Swapping residues in a nanobody against a bacterial DUF2442 domain-containing protein

Target, a bacterial DUF2442 domain-containing protein: MFYKVRDVKPCSNYELLVSFMNGETKLYAVAPLFRKWKPFEMLQSTKGLFEQVKVDAGGYGISWNDEIDLSCNELYHNGVPAR

Starting nanobody, numbered sequentially along the chain: QVQLQESGGGLVQAGGSLTLSCAVSGLPFPTYRMGWFRQAPGKEREFVAAIKWDGDTTYYTDSVKGRFTISRDNAKNTVFLQMNSLKPEDTAVYYCAARDTPFSFLVFYEKYYPYWGQGTQVTVSS

Predicted complex (target, then binder):
């Protein structure tokens, strides 16, 4: 089962508001990844990069660039319900 | 149970072409990055190619760039390796591998792939 992303909005404090094609909306915290995975530190250190996030073709994930991305299922299972 | 099954290997003369396939079952294939690795006799297994879930973001080792093309069909849970202009040094067992972790730069390193196929032999004669 995979939970395709419809839309992603970058929010304050390195949170993402993720809308899924099944109608659900979740908040996903990116900040915990900064200590776990060094390439994610670029989202803090590179001005404007965090805000450049886009939904990948087919909704299978989101990307900031060719190195930094998250799968739709990561966002779904490790996000928390919004609202 | 997760299964990766390679096919399409064989004997081919230098300059020839082969298409490898890897059928995948038991995982949510469209959310997985897929990779091809190869192991020549007496050598360590090495990275060949990888493809992200979008089907467009691809990575290749330098020695195969321009000759090999990785692609995927998410509807059929299958990844492909088109190998053109084959050379004797391409002779190896080719392995399909799958991973679900978030970072594209880790596609080069076999230790980050939890799922592997059995391998298919490719032999390129001079």
């Amino acid at each position: 089962m995979f939970y395709k992303v419809r839309d992603v909005k970058p929010c304050s404090n390195y949170e993402l508001l993720v809308s899924f094609m099944n109608g659900e909306t979740k908040l996903y915290a990116v900040a915990p990844l900064f200590r776990k995975w060094k390439p994610f530190e670029m989202l803090q250190s590179t001005k404007g990069l965090f805000e450049q996030v886009k939904v990948d073709a087919g909704g299978y994930g989101i990307s900031w660039n060719d190195e930094i991305d998250l799968s739709c299922n990561e966002l779904y299972h490790n996000g928390v319900p919004a609202r | 149970q997760v299964q990766l099954q390679e096919s399409g290997g064989g004997l081919v003369q230098a300059g020839g072409s082969l298409t490898l396939s890897c059928a995948v079952s038991g995982l949510p294939f469209p959310t997985y990055r897929m990779g091809w690795f190869r192991q020549a006799p007496g050598k360590e297994r090495e990275f060949v190619a990888a493809i992200k879930w979008d089907g467009d973001t691809t990575y290749y080792t330098d020695s195969v760039k321009g000759r090999f093309t990785i692609s995927r069909d998410n509807a059929k849970n299958t990844v492909f390796l088109q190998m053109n202009s084959l050379k004797p040094e391409d002779t190896a067992v080719y392995y399909c591998a799958a991973r679900d972790t978030p970072f594209s730069f880790l596609v080069f390193y076999e230790k980050y792939y939890p799922y592997w196929g059995q391998g298919t032999q490719v032999t390129v004669s001079s």

All structures and binding outcomes here are computational predictions, and none has been measured.

Round 1. P30→G + T57→S was predicted to be damaging, so the starting design remained the parent sequence. The swaps removed a rigid ring from CDR1 and a methyl group from CDR2. Neither the start nor the variant could be placed reliably on the target, which left no contacts to explain the difference.

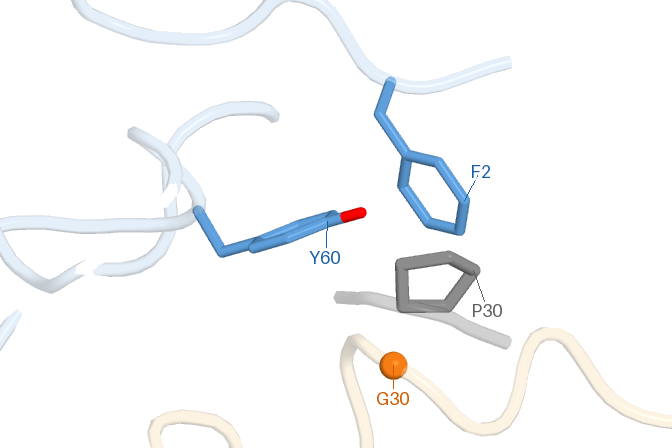
P30→G with target F2 and Y60; in the close-ups, old side chains are gray, new ones orange and target residues blue. Throughout, dashed lines are the polar contacts of just the one model drawn; the text counts only contacts that most of the models share.

Round 2. F103→I + F105→S, both in CDR3, was predicted to be strongly advantageous and became the parent sequence. A well-defined complex now appeared. Binder I103 nestled against target W37, P39, F40 and E67, with its backbone hydrogen-bonded to target D69, while binder S105 bonded to target E67 through both backbone and side chain. A compact hydrophobe beside the rings and a small hydroxyl beside the acid plausibly fitted better than two phenylalanines, though the credit belongs to the pair.

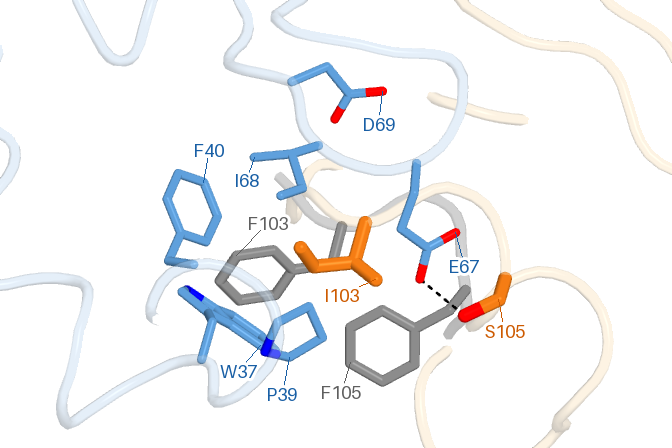
F103→I + F105→S with target W37, P39, F40, E67, I68 and D69.

Round 3. With T101→R + S104→G in CDR3, the predicted effect was severely damaging, and the pose became uncertain. Binder T101 had rested on target W37, and binder S104 had made hydrogen bonds with target D66, E67 and D69. Arginine may have been too long and polar for that spot on the tryptophan, or glycine may have loosened the loop.

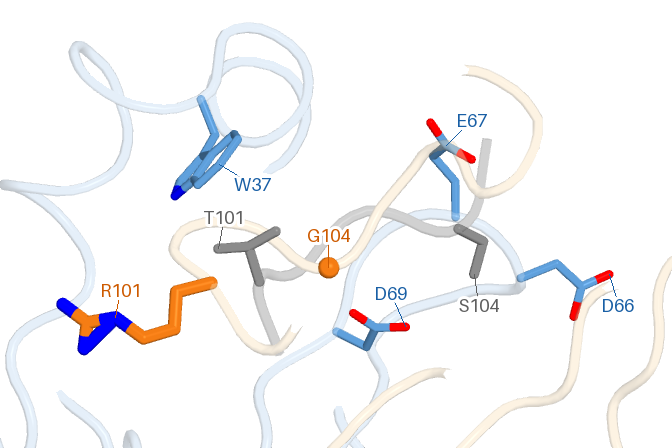
T101→R + S104→G laid onto the parent's pose, with target W37, D66, E67 and D69.

Round 4. Y32→K + L106→S was predicted to be very damaging, leaving no dependable binding mode. Binder Y32 in CDR1 had made no consistent contact with the target, whereas binder L106 in CDR3 had leaned on target W37. Serine offers little nonpolar surface to an aromatic ring, but the tyrosine could also have mattered by supporting the nanobody's own loops.

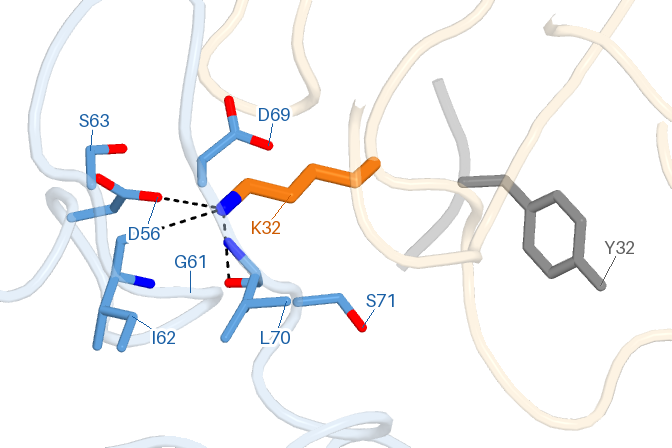
Y32→K with target residues including D56, S63, D69 and S71.

Round 5. P30→M + K52→N came out as heavily damaging in the prediction, and the model no longer settled on a complex. Binder P30 had sat against target F2 and Y60. Binder K52 in CDR2 had formed salt bridges with target D56 and D69 and a hydrogen bond with target S63. Asparagine is shorter and neutral, so it could not supply those salt bridges, a likely cost alongside any from losing the proline.

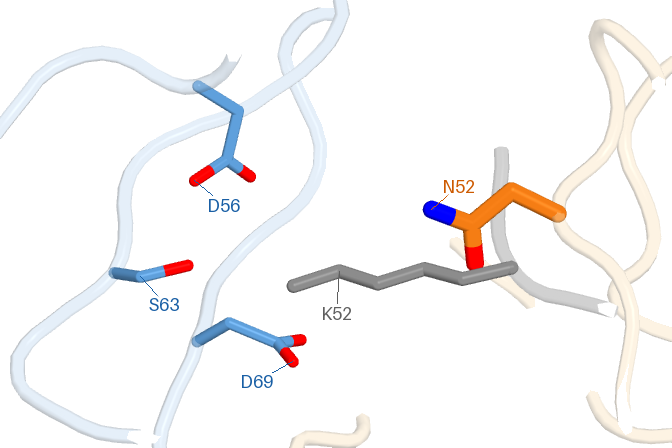
K52→N with target D56, S63 and D69.

Round 6. D54→V + S104→P was predicted to be markedly damaging, although a pose survived. Binder position 54 in CDR2 only grazed target A57 with either residue. Proline at binder 104, which has no backbone NH to donate, gave up serine's hydrogen bonds to target D66, E67 and D69 and lay against target W37, P39 and F40 instead. Binder T101 and P102 both left target W37, and P102 left target F40 too. CDR3 seemed to have slipped out of register, and new contacts, such as binder T101 on target L70, did not compensate.

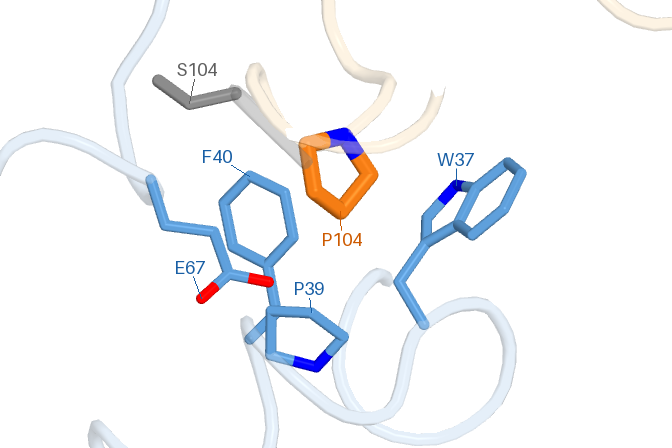
S104→P with target W37, P39, F40 and E67, the old binder laid onto the new pose.

Round 7. For R33→Y + D54→M, the prediction was again severely damaging, with no trustworthy placement. Binder R33 in CDR1 had formed a salt bridge with target D69, while binder D54 had only brushed target A57. Losing the positive charge beside D69 was the more obvious liability, though the methionine's effect was not separated from it.

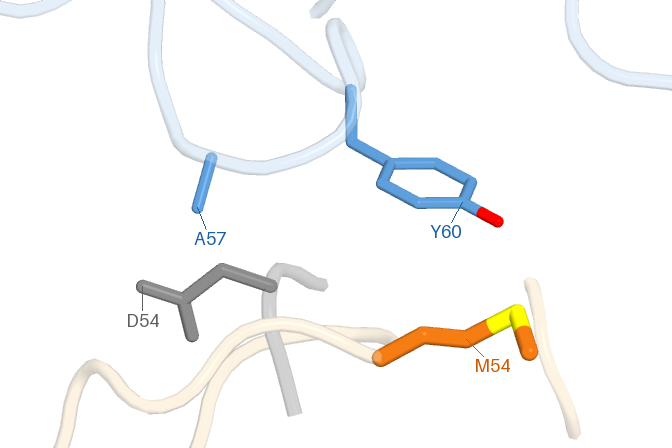
D54→M with target A57 and Y60.

Round 8. Y59→D + L106→K was predicted to be highly damaging, and the complex lost its definition. Binder Y59 in CDR2 had been at the fringe of target D66, so an aspartate there may have brought like charges together. Meanwhile, lysine put a charged group where binder L106 had met the ring of target W37.

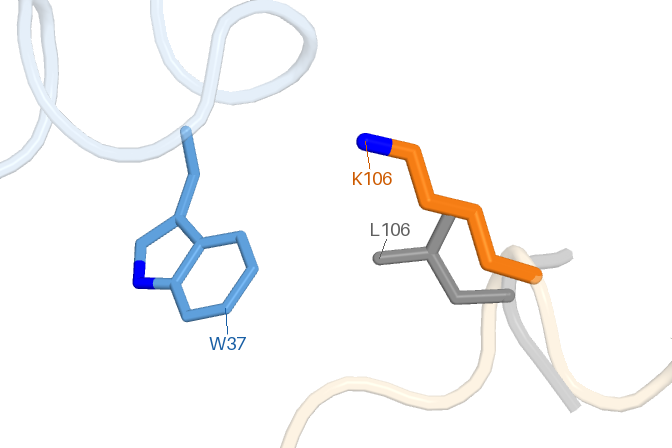
L106→K laid onto the parent's pose, with target W37.

Round 9. I103→R + S105→A changed both CDR3 residues from round 2 and was predicted to be very damaging. No reliable pose remained. Arginine brought a long, charged side chain to the largely nonpolar patch at target W37, P39 and F40, and alanine lacked the hydroxyl that had bonded to target E67. Either change could have undone the fit.

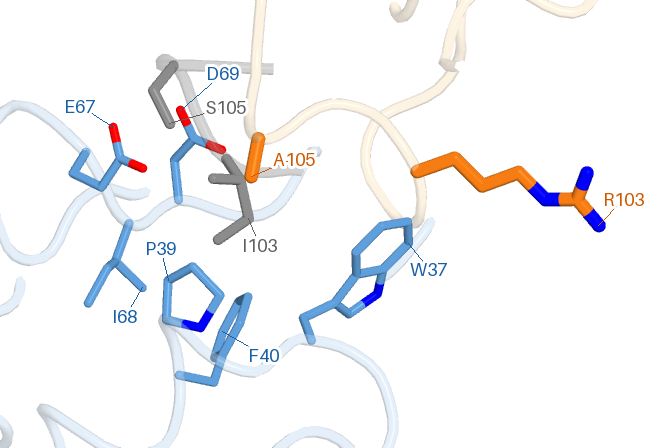
I103→R + S105→A laid onto the parent's pose, with target W37, P39, F40, E67, I68 and D69.

Round 10. The CDR3 pair P102→L + I103→V was predicted to be strongly damaging and left the binding mode unresolved. Binder P102 had fitted against target W37, F40 and L70, next to binder I103 on the same patch. Both replacements were hydrophobic, which suggests that greasiness alone was not enough. Leucine removed proline's backbone constraint, and valine offered less reach than isoleucine.

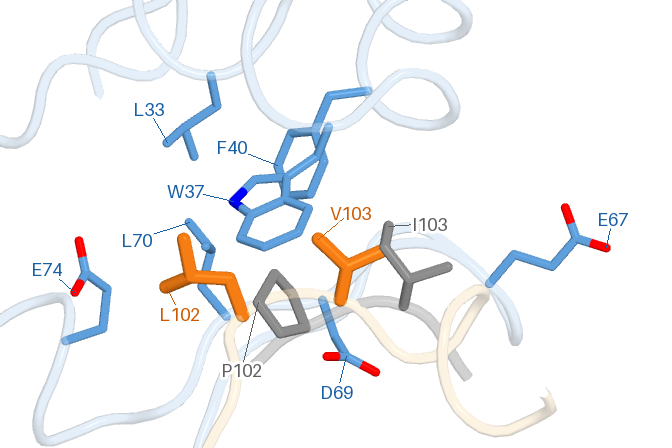
P102→L + I103→V with target residues including W37, F40, E67, D69 and L70.

Round 11. P102→I + L106→I was also predicted to be severely damaging, with no convincing complex. Both original CDR3 residues had touched target W37, and the proline had reached target F40 and L70 as well. Isoleucine branches close to the backbone, so it may have altered the loop's shape at either position despite keeping it nonpolar.

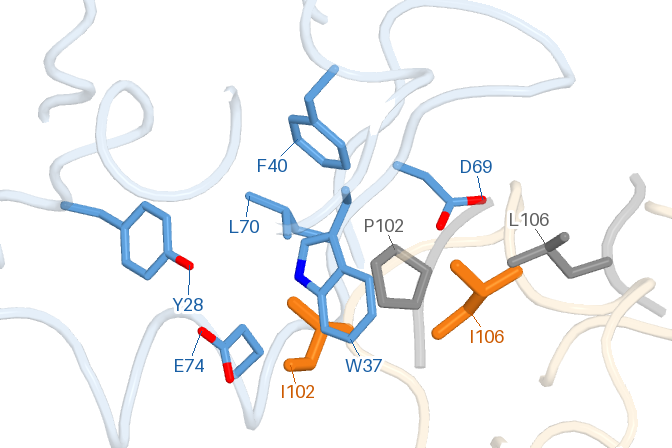
P102→I + L106→I with target residues including W37, F40 and L70.

Round 12. P30→K + I103→R had a heavily damaging predicted effect, and the pose was lost. Each swap put a flexible cation against target aromatics: F2 and Y60 for binder position 30, and W37 and F40 for position 103. As in round 9, the nearby target acids E67 and D69 did not rescue a variant carrying R103.

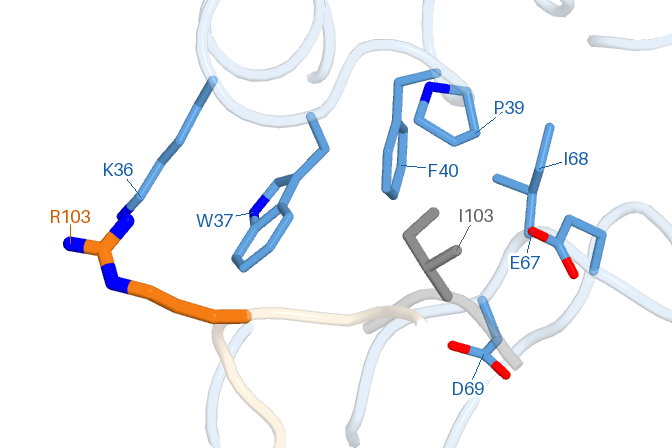
I103→R laid onto the parent's pose, with target residues including K36, W37, P39, F40, E67 and D69.

Round 13. R33→K + S104→F was predicted to be advantageous, and both swaps were carried into the parent sequence. Binder K33 kept the salt bridge to target D69. Binder F104 retained the main-chain hydrogen bond with target E67 but dropped serine's bonds to target D66 and D69, so those were evidently dispensable here. Elsewhere, binder P28 gained contact with target F2 and binder W53 with target D56, while binder T31 left target N73. The gain may reflect this adjusted seating, since the contacts at the swapped positions did not explain it.

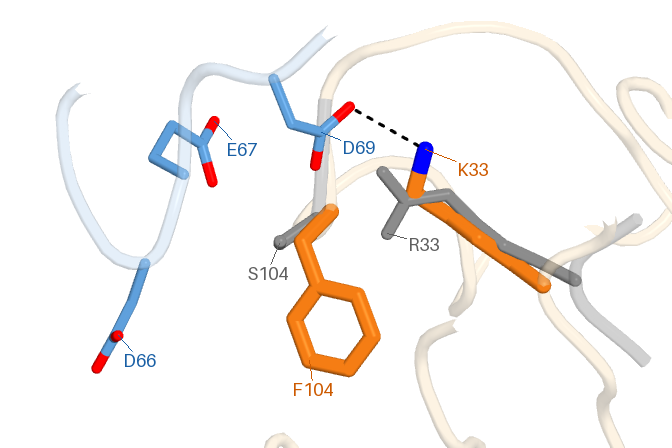
R33→K + S104→F with target D66, E67 and D69.

Round 14. P30→T + D54→K was predicted to be very damaging, and the nanobody could no longer be placed with confidence. Binder D54 had been close to the like-charged target D56, so lysine looked attractive on electrostatic grounds. Any such benefit failed to show in a variant that also took the binder's proline away from target F2 and Y60.

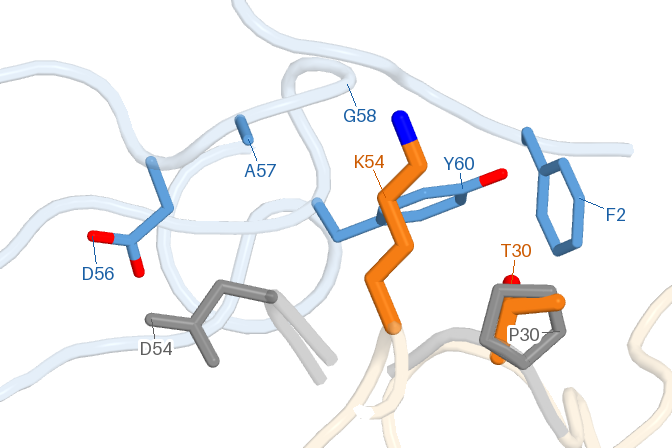
P30→T + D54→K with target F2, D56, A57, G58 and Y60.

Round 15. With P30→S + P102→K, the prediction was strongly damaging and the interface ill-defined. Binder P30 had lain on target F2 and Y60, and binder P102 on target W37, F40 and L70. Polar, more flexible replacements probably sacrificed both ring-to-ring packing and loop rigidity.

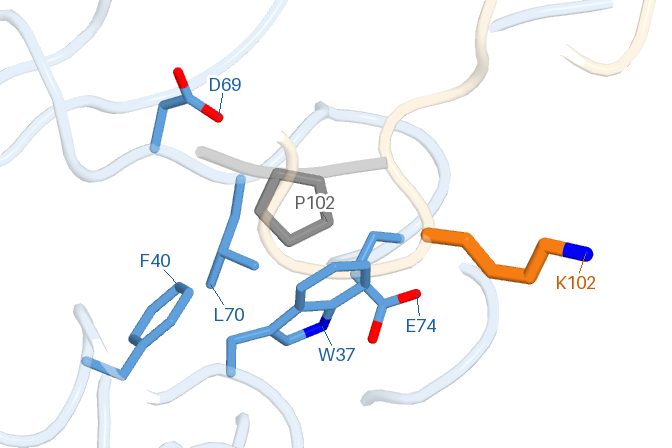
P102→K laid onto the parent's pose, with target W37, F40, D69, L70 and E74.

Round 16. The CDR1 pair P30→V + K33→E was predicted to be severely damaging, again without a credible pose. Glutamate replaced the binder's salt-bridge partner for target D69 with a charge that would repel it. Valine kept binder position 30 nonpolar for target F2 and Y60, but its own effect could not be read beside that charge reversal.

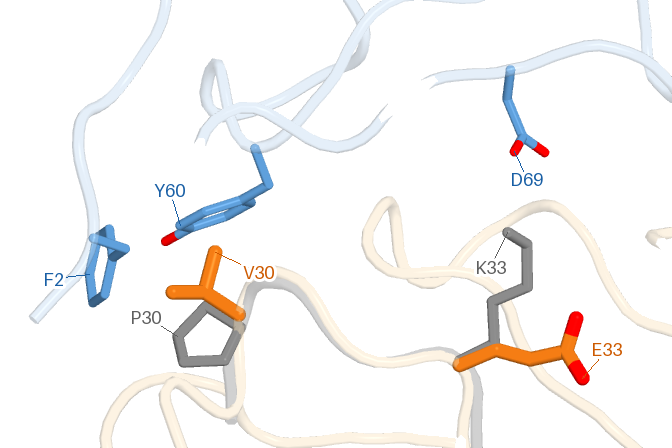
P30→V + K33→E laid onto the parent's pose, with target F2, Y60 and D69.

Round 17. D100→E + I103→L in CDR3 was predicted to be tolerated, scoring about level with the parent sequence, and was not carried forward. Binder D100 had hardly reached target S71, whereas the longer glutamate lay against it and formed a hydrogen bond. Binder L103 kept isoleucine's contacts with target W37, P39, F40, E67 and D69 and added target I68. The patch apparently accepted another aliphatic side chain of the same size, but the extra contacts brought no net gain.

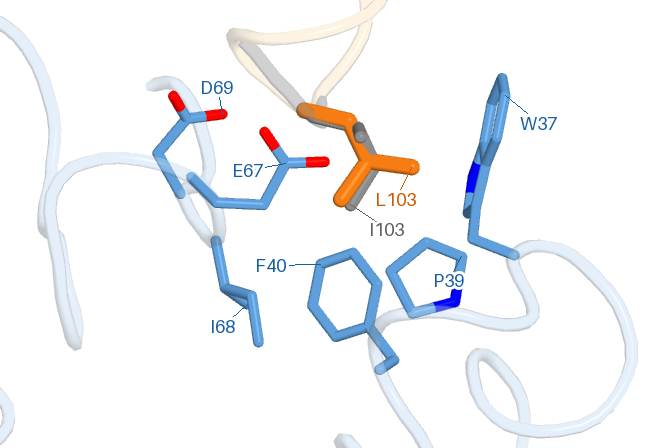
I103→L with target W37, P39, F40, E67, I68 and D69.

Round 18. R99→L + T101→I, also in CDR3, was predicted to be advantageous and became the parent sequence. Binder position 99 had no lasting target contact before or after. Binder I101 stayed on target W37, presumably offering the ring a better nonpolar surface than threonine had. The backbone hydrogen bond to target D69 shifted from binder I103 to P102, and binder K52 lost its salt bridge to target D56. Better packing on the tryptophan could explain the gain, as could an indirect effect of L99 on the loop.

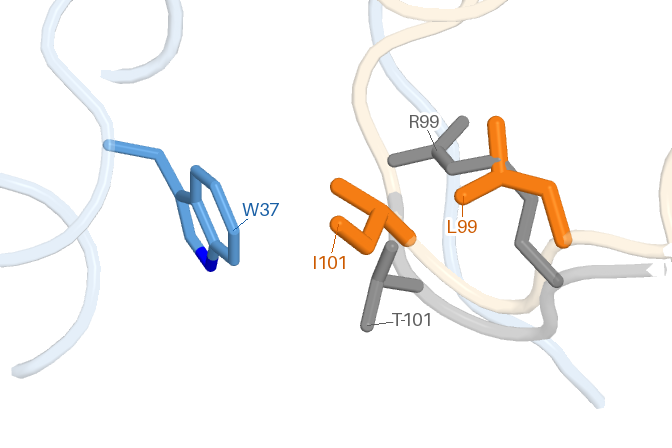
R99→L + T101→I with target W37.

Round 19. I103→P + F104→A was predicted to be markedly damaging, though the complex stayed well defined. Binder P103 still touched target W37, P39 and F40 but no longer E67, while binder A104 kept phenylalanine's contacts with target E67. On either side, the backbone hydrogen bonds from binder P102 to target D69 and from binder S105 to target E67 disappeared, and framework N74 left target Y60. Back-to-back prolines may have distorted CDR3, and gains such as a hydrogen bond from binder Y59 to target D66 did not make up for it.

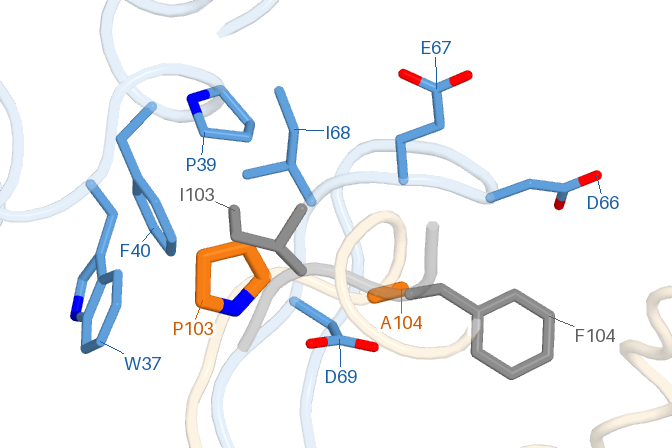
I103→P + F104→A with target W37, P39, F40, D66, E67, I68 and D69.

The best design overall was the one from round 18, carrying R33→K + R99→L + T101→I + F103→I + S104→F + F105→S. It was predicted to bind far better than the start, with a confidently modelled interface.

Final sequence: QVQLQESGGGLVQAGGSLTLSCAVSGLPFPTYKMGWFRQAPGKEREFVAAIKWDGDTTYYTDSVKGRFTISRDNAKNTVFLQMNSLKPEDTAVYYCAALDIPIFSLVFYEKYYPYWGQGTQVTVSS

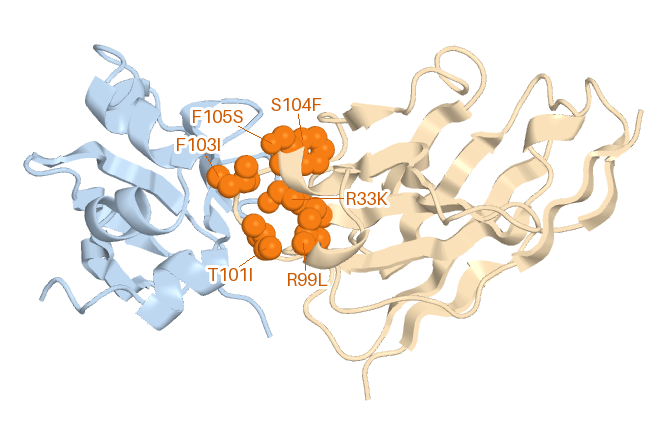
The whole final complex, with the target pale blue, the binder pale orange and side chains that differ from the start as orange spheres.

As for what this target wants, the predictions favored compact nonpolar CDR3 side chains on target W37, P39 and F40: isoleucine at binder 101, proline at 102, and isoleucine or leucine at 103. They also favored a loop able to hydrogen-bond along target E67 and D69, using the backbone at binder 102 and 104 and a serine at 105. Target D69 was best met by positive charge, from lysine or arginine at binder 33 and lysine at 52, the latter also bonding to target S63. Binder P28 and P30 covered target F2, with P30 and framework N74 on target Y60. Binder W53, never swapped, spanned target D56, Y60, G61 and D69 to S71, flanked by binder T31 on target S71 and T57 on target D66.

The predictions disfavored charged residues facing the aromatic patches, loss of the cations near target D69, and new prolines at binder 103 or 104. Every variant that replaced binder P30, P102 or L106 also fared worse, even with a hydrophobic substitute. Because swaps always came in pairs, these preferences are inferences about individual positions, and the safest reading is to preserve the shape of CDR3 and its backbone bonds before chasing extra contacts.